Variants of a minibinder against a DUF600 family protein

The target was a DUF600 family protein from Flavobacteriales, possibly a single domain of it: MNDFSTHIYNQIVEALPDLVDLQKKNTELLEFHIENEYKSTFGDLYIQTSDDDKIWIKSSFPFTTYEVDSVEELLYILEGLLFNQLFWVISYDDGDWDDTFLMLKDQEIKTEEGFTYKILSWNGKNDKVINA

The starting minibinder, our first parent sequence, was: QSPREYVAENAERLIEELAEAQGVEFDDFDREFYRASLENLAKEAEEFGKDEEQHIKYIKKKFGI

Predicted complex (target, then binder):
Amino acid sequence: MNDFSTHIYNQIVEALPDLVDLQKKNTELLEFHIENEYKSTFGDLYIQTSDDDKIWIKSSFPFTTYEVDSVEELLYILEGLLFNQLFWVISYDDGDWDDTFLMLKDQEIKTEEGFTYKILSWNGKNDKVINA
Amino acid sequence: QSPREYVAENAERLIEELAEAQGVEFDDFDREFYRASLENLAKEAEEFGKDEEQHIKYIKKKFGI
Repeated sequence: MNDFSTHIYNQIVEALPDLVDLQKKNTELLEFHIENEYKSTFGDLYIQTSDDDKIWIKSSFPFTTYEVDSVEELLYILEGLLFNQLFWVISYDDGDWDDTFLMLKDQEIKTEEGFTYKILSWNGKNDKVINA
Repeated sequence: QSPREYVAENAERLIEELAEAQGVEFDDFDREFYRASLENLAKEAEEFGKDEEQHIKYIKKKFGI
């Protein structure tokens, strides 16, 4: 791995040592695939670096790619999701995908009439559907 | 044809279309991510119960092609 990607890798495995074996060998960039062992509706997570020193969190469901501004933000989001302190929220306007965003475990969602909201937790235990 | 059958038969083509639209080449890691994403979009499209033409449009739009 290049120097930037190696730094990001070391920070992740220091905070989350169970992830140490997930990085593919002999790659120039960081490529972590975190399988969701709970088999909840929340899909897998994919963490990548780019050759312009950007850091990405990607989710296979909800389908989203999210650029983080720092390793500190990466770890906040990654730990938050994996430990069920942050959830994905998917909003739908009459069956059409509207938005995907993060919420804190204790945060309330402001709902709009005619929208559906799916709340997805990593372990599935906080999963909820709100039909507003 | 169901949304899941559509994705199962067309995933590699759809991923190549996305790579072309983005002007990049995808490695095996990228392809694994996008294939998993397409499978989940198909499940979502089935949940909404739209007809076949609507499901294909939905999947393509959300996938970015």

All the structures and outcomes here are model-based predictions, untested by experiment.

The first mutant carried S37K and E44H, both in the binder's second helix, and was predicted to engage the target far less strongly than the parent sequence did. Ser37 had rested against the target's Phe63, while Glu44 had touched target Phe61 and hydrogen-bonded to target Tyr92. The mutant could not be placed reliably, and either replacement might have been responsible.

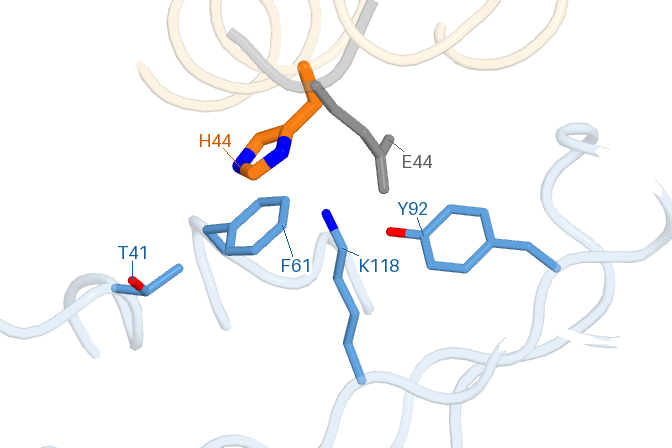
E44H, with the old side chain in gray, the new in orange, and target Thr41, Phe61, Tyr92 and Lys118 in blue. In every panel, a dashed line is a polar contact in that particular model; the text follows the consensus of the predictions, so the two can differ.

From what the model said, F33I with S37K likely diminished binding greatly. Phe33, also in the second helix, had nestled among the target's Tyr46, Lys58, Ser59, Ser60, Phe63 and Thr65. A branched isoleucine may fill that site poorly, but no dependable complex emerged to separate its effect from the lysine's.

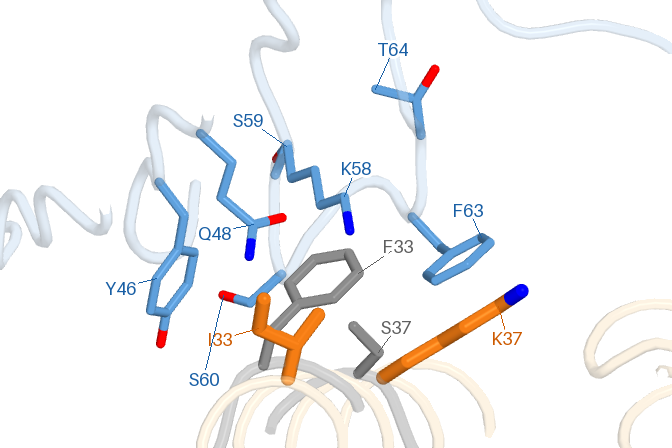
F33I and S37K, with target residues including Tyr46, Lys58, Ser60 and Phe63.

The binder was next changed by F29D and Y58I, and what followed for predicted binding was severe impairment. Phe29, early in the second helix, had covered target strand residues Glu31, Phe32, His33, Tyr46 and Gln48, whereas Tyr58, in the third, had only grazed the target. The mutant's placement was uncertain, but swapping a broad ring for a negative charge near target Glu31 seemed the likelier cost.

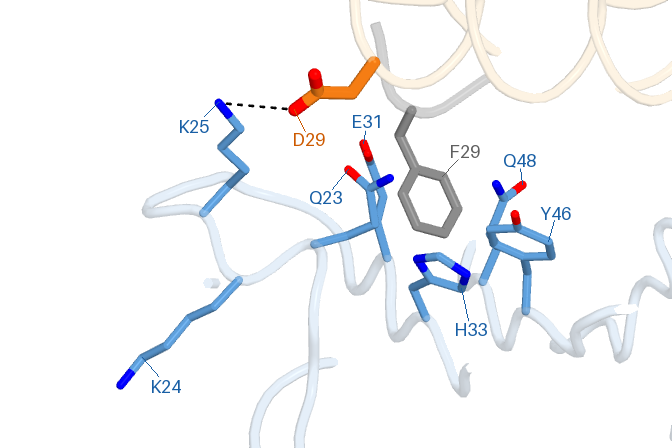
F29D, with target residues including Glu31, His33, Tyr46 and Gln48.

Relative to the parent sequence, K62F was predicted to bind about the same, and it was not kept. In the third helix, Lys62 had leaned on target Trp97 and hydrogen-bonded to its backbone. Phenylalanine reached both Trp97 and Phe63 of the target, while the binder's Lys61 took over the backbone bond, a rearrangement that apparently brought no net benefit.

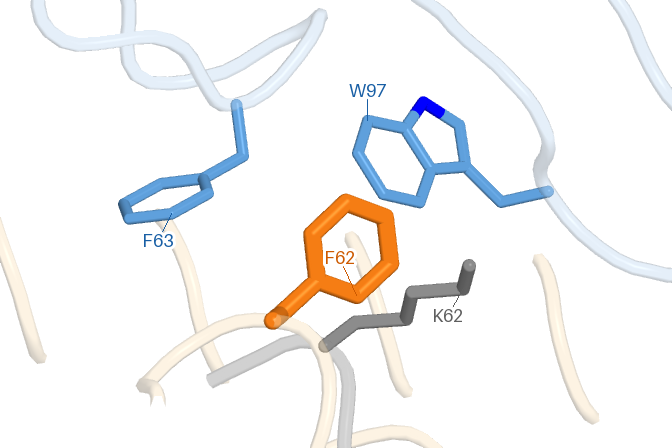
K62F beside target Phe63 and Trp97.

By the model's reckoning, the S37M mutant was a weaker binder than the parent sequence. Methionine still touched target Phe63, but the binder's Tyr34 and its own Phe63 both lost hold of that ring. The longer side chain may have crowded them out.

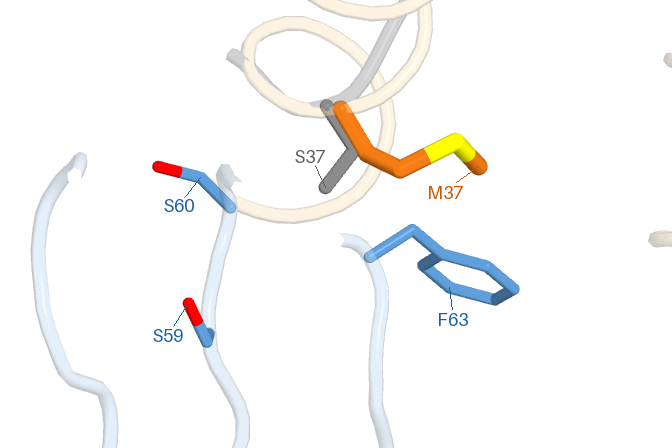
S37M beside target Ser59, Ser60 and Phe63.

Together, E44D and F48A were expected to leave the binder less able to bind. Asp44 still met target Phe61 and hydrogen-bonded to target Tyr92, but no longer lay against the tyrosine. A helical turn further on, Ala48 lost the phenylalanine's contacts with target Tyr92 and Gly95. Shortening both side chains probably left this patch too thinly covered.

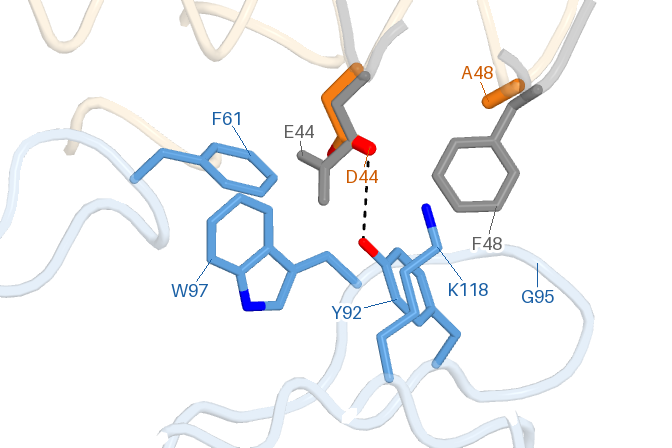
E44D and F48A, with target residues including Phe61, Tyr92 and Gly95.

The mutant carrying F33W and N40H engaged the target far less strongly in the model than the parent sequence did. Asn40, midway along the second helix, had hydrogen-bonded to the backbone of target Ser60 and touched target Phe61. Histidine may have disturbed that bond, or tryptophan overfilled the site of binder Phe33; no trustworthy structure was available to decide.

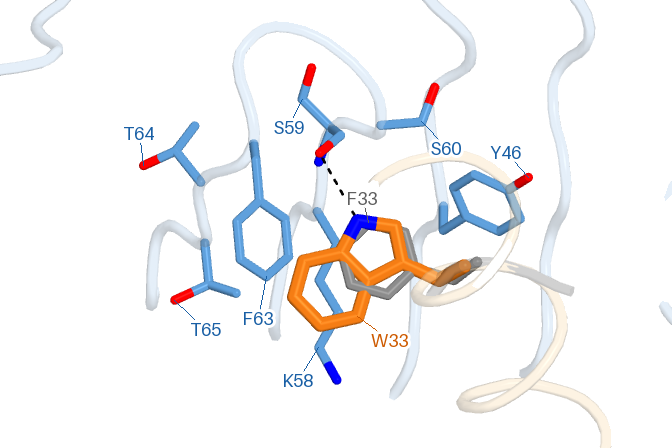
F33W, with target residues including Tyr46, Lys58, Phe63 and Thr65.

According to the model, F33V with N40M likely diminished binding by a wide margin. No convincing bound arrangement appeared. Valine offers much less surface than the binder's Phe33 did, and methionine lacks the amide with which Asn40 had held the target's backbone, so both could have contributed.

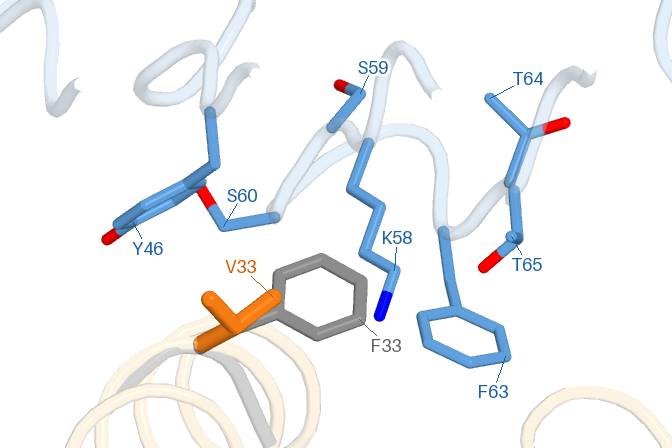
F33V, with target residues including Tyr46, Ser60, Phe63 and Thr65.

Then came D30Y with E44R, and the computed result was a large impairment. Asp30, early in the second helix, had hydrogen-bonded to target Gln48, as Glu44 had to target Tyr92. Added bulk at one position or reversed charge at the other might have disrupted those bonds, though the mutant's contacts could not be established.

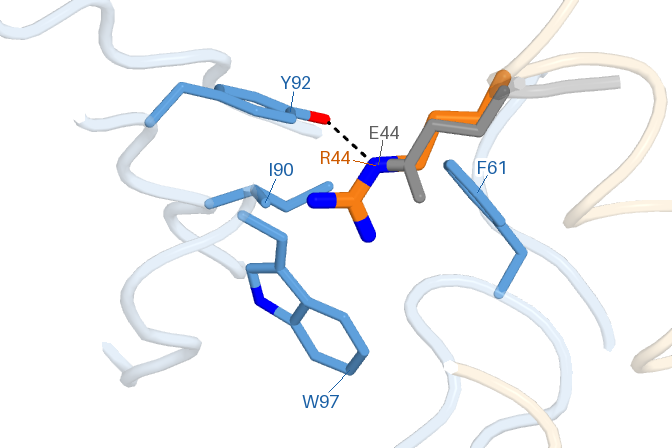
E44R beside target Phe61, Ile90, Tyr92 and Trp97.

Relative to the parent sequence, F33E alone was predicted to bind far worse. The model could not settle on a complex, and here a single replacement was responsible. Glutamate put a charge where a ring had lain among target Tyr46, Phe63 and their neighbours, suggesting that this site depended on nonpolar packing, even with target Lys58 nearby.

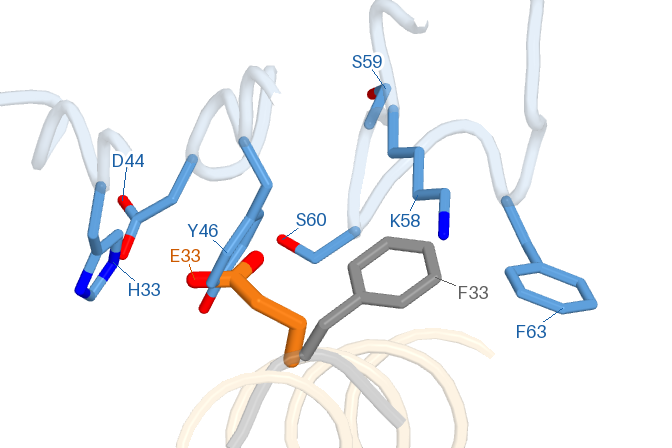
F33E laid onto the parent sequence's pose, with target residues including Tyr46, Lys58 and Phe63.

By the model's reckoning, the mutant with D30S and E44Y was a weaker binder than the parent sequence. Ser30 preserved the hydrogen bond to target Gln48. Tyr44 lay against target Thr41 and Phe61, giving up both the packing and the hydrogen bond with target Tyr92. That loss was a plausible cause, although the serine was not examined alone.

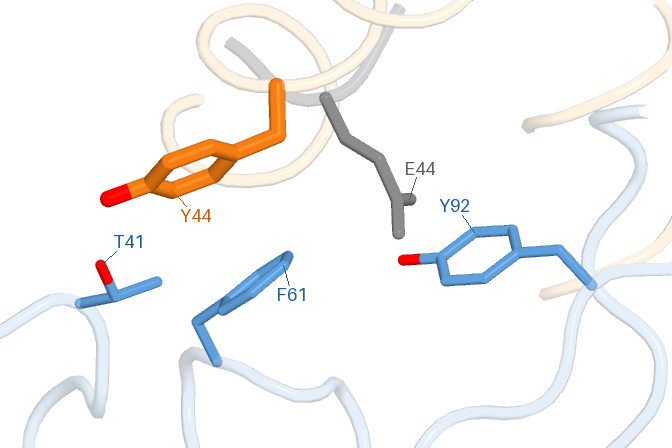
E44Y beside target Thr41, Phe61 and Tyr92.

The S37Y replacement was expected to leave the binder less able to bind the target. Like methionine, tyrosine kept contact with target Phe63 while the binder's Tyr34 and Phe63 lost theirs. Two quite different side chains had produced the same pattern, which pointed to size as the trouble.

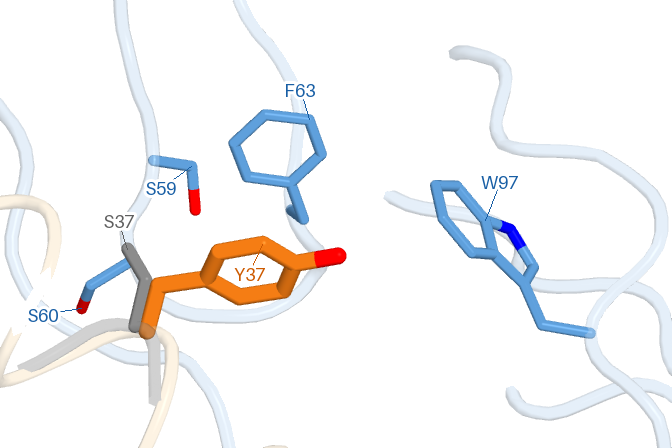
S37Y beside target Ser59, Ser60, Phe63 and Trp97.

The mutant combining F33S and E44L was computed to engage the target far less strongly than the parent sequence did. Its position on the target was unresolved. Presumably serine could not fill the space left by the binder's Phe33, and leucine had no polar group to offer target Tyr92.

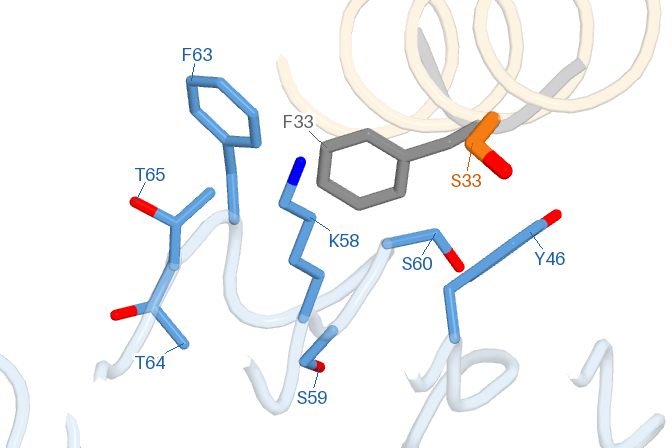
F33S laid onto the parent sequence's pose, with target residues including Tyr46, Ser60 and Phe63.

From what the model said, D30E with A36D likely enhanced binding, and this mutant became the parent sequence. The longer Glu30 rested against target Gln48 instead of hydrogen-bonding to it, and formed a salt bridge with target Lys58. In the same helix, Ala36 had scarcely reached target Tyr46 and Ser60, whereas Asp36 hydrogen-bonded to both. Together these polar links apparently outweighed placing Asp36 near the like charge of target Asp44.

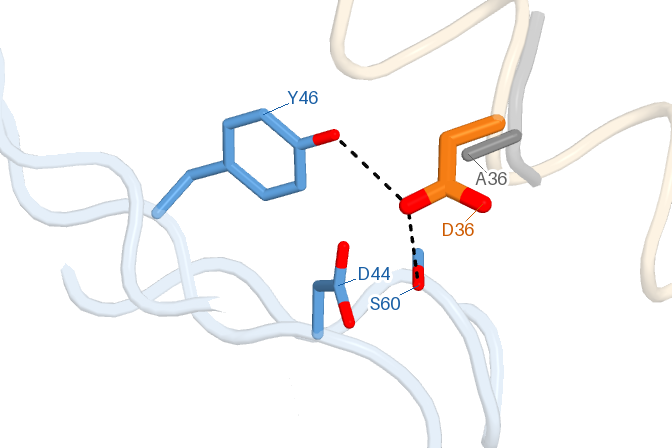
A36D beside target Asp44, Tyr46 and Ser60.

The binder was then changed by D27N and F48M. What followed for predicted binding was enhancement, and both were carried forward. In the loop before the second helix, Asp27 had sat near the negative charge of target Glu31; neutral Asn27 hydrogen-bonded to it instead. Met48 only brushed the target, as Phe48 had in the parent sequence. Elsewhere, binder Glu30 gained a hydrogen bond to target Gln48, and binder Glu47 lost its salt bridge to target Lys118. Relief of repulsion was a reasonable explanation, but neither replacement was isolated.

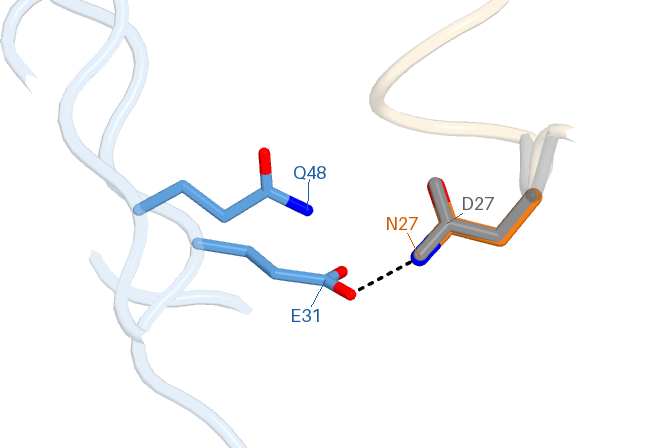
D27N beside target Glu31 and Gln48.

Relative to that parent sequence, K62V probably bound better, the model indicated, and it was kept. Lys62 had by now been touching only target Trp97, while valine met target Phe63 too. The binder's Tyr58 closed onto target Trp97 and its Glu44 onto target Tyr92, though its Leu41 left target Phe63. A compact nonpolar group may have let the helices settle more snugly. Phenylalanine had reached the same two rings without a gain, but in a different parent sequence.

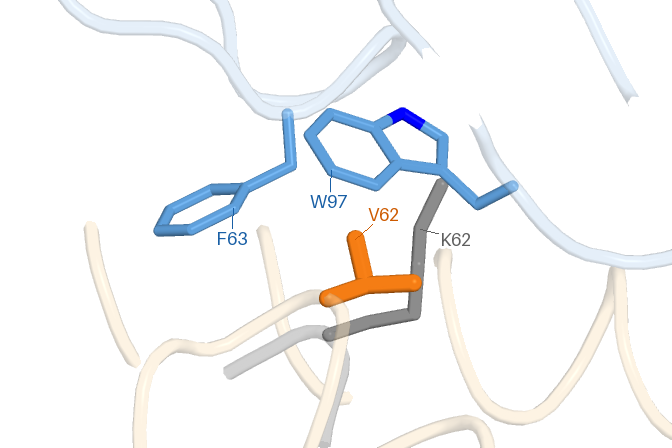
K62V beside target Phe63 and Trp97.

By the model's reckoning, the mutant with S37W and Y58M was a far weaker binder than the parent sequence. Trp37 reached target Phe63 and Thr65, but the binder's Phe33, Tyr34 and Phe63 all came away from target Phe63, and Met58 lost the tyrosine's contact with target Trp97. New contacts from binder Asn40, Leu41 and Met48 evidently did not compensate. Crowding at position 37 again seemed likely, though Y58M may have shared the blame.

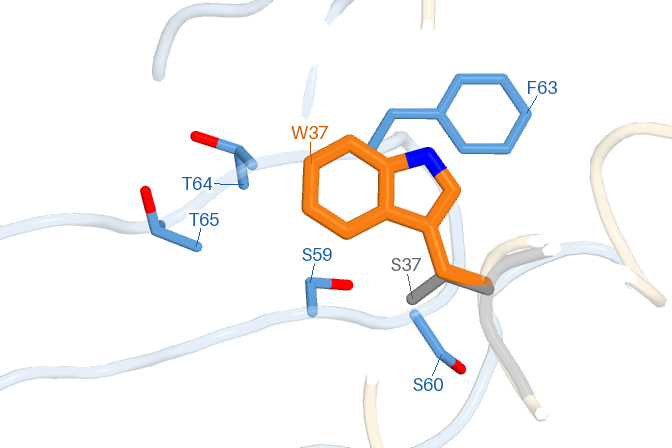
S37W, with target residues including Ser60, Phe63 and Thr65.

The best design overall, predicted to bind far better than the start and in a confidently modelled complex, carried D27N, D30E, A36D, F48M and K62V: QSPREYVAENAERLIEELAEAQGVEFNDFEREFYRDSLENLAKEAEEMGKDEEQHIKYIKKVFGI

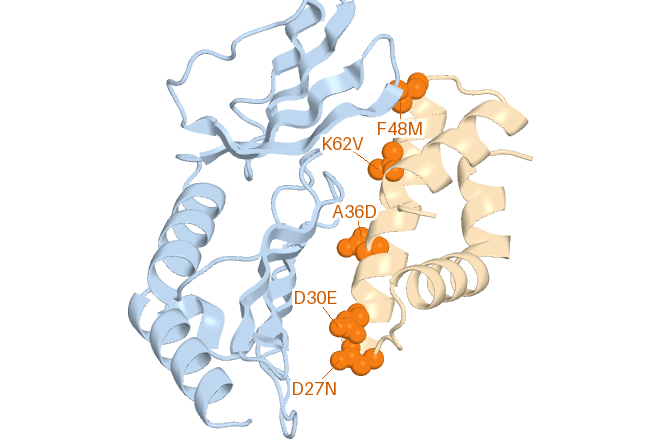
The whole final complex, with the target pale blue, the binder pale orange and the side chains that differ from the start as orange spheres.

So what did this target want from a binder? The predictions favored phenylalanines at binder positions 29 and 33, spread over the target's strands, with the clearest evidence for Phe33. They favored a small serine at 37, apparently leaving room for the binder's aromatic rings around target Phe63, and a compact nonpolar valine at 62, which joined Tyr58 against target Trp97.

Around that core, they favored well-matched polar groups on the binder: Asn27 for target Glu31, Glu30 for target Gln48, Asp36 for target Tyr46 and Ser60, Asn40 for target Ser60, and Glu44 for target Tyr92 and Lys118. Those preferences, like that for Met48 against target Tyr92, came from paired replacements and were less certain individually. The things to avoid, on these predictions, were bulk at binder position 37, giving up either central phenylalanine, loosening the hold on target Tyr92 and, probably, setting a negative charge beside target Glu31.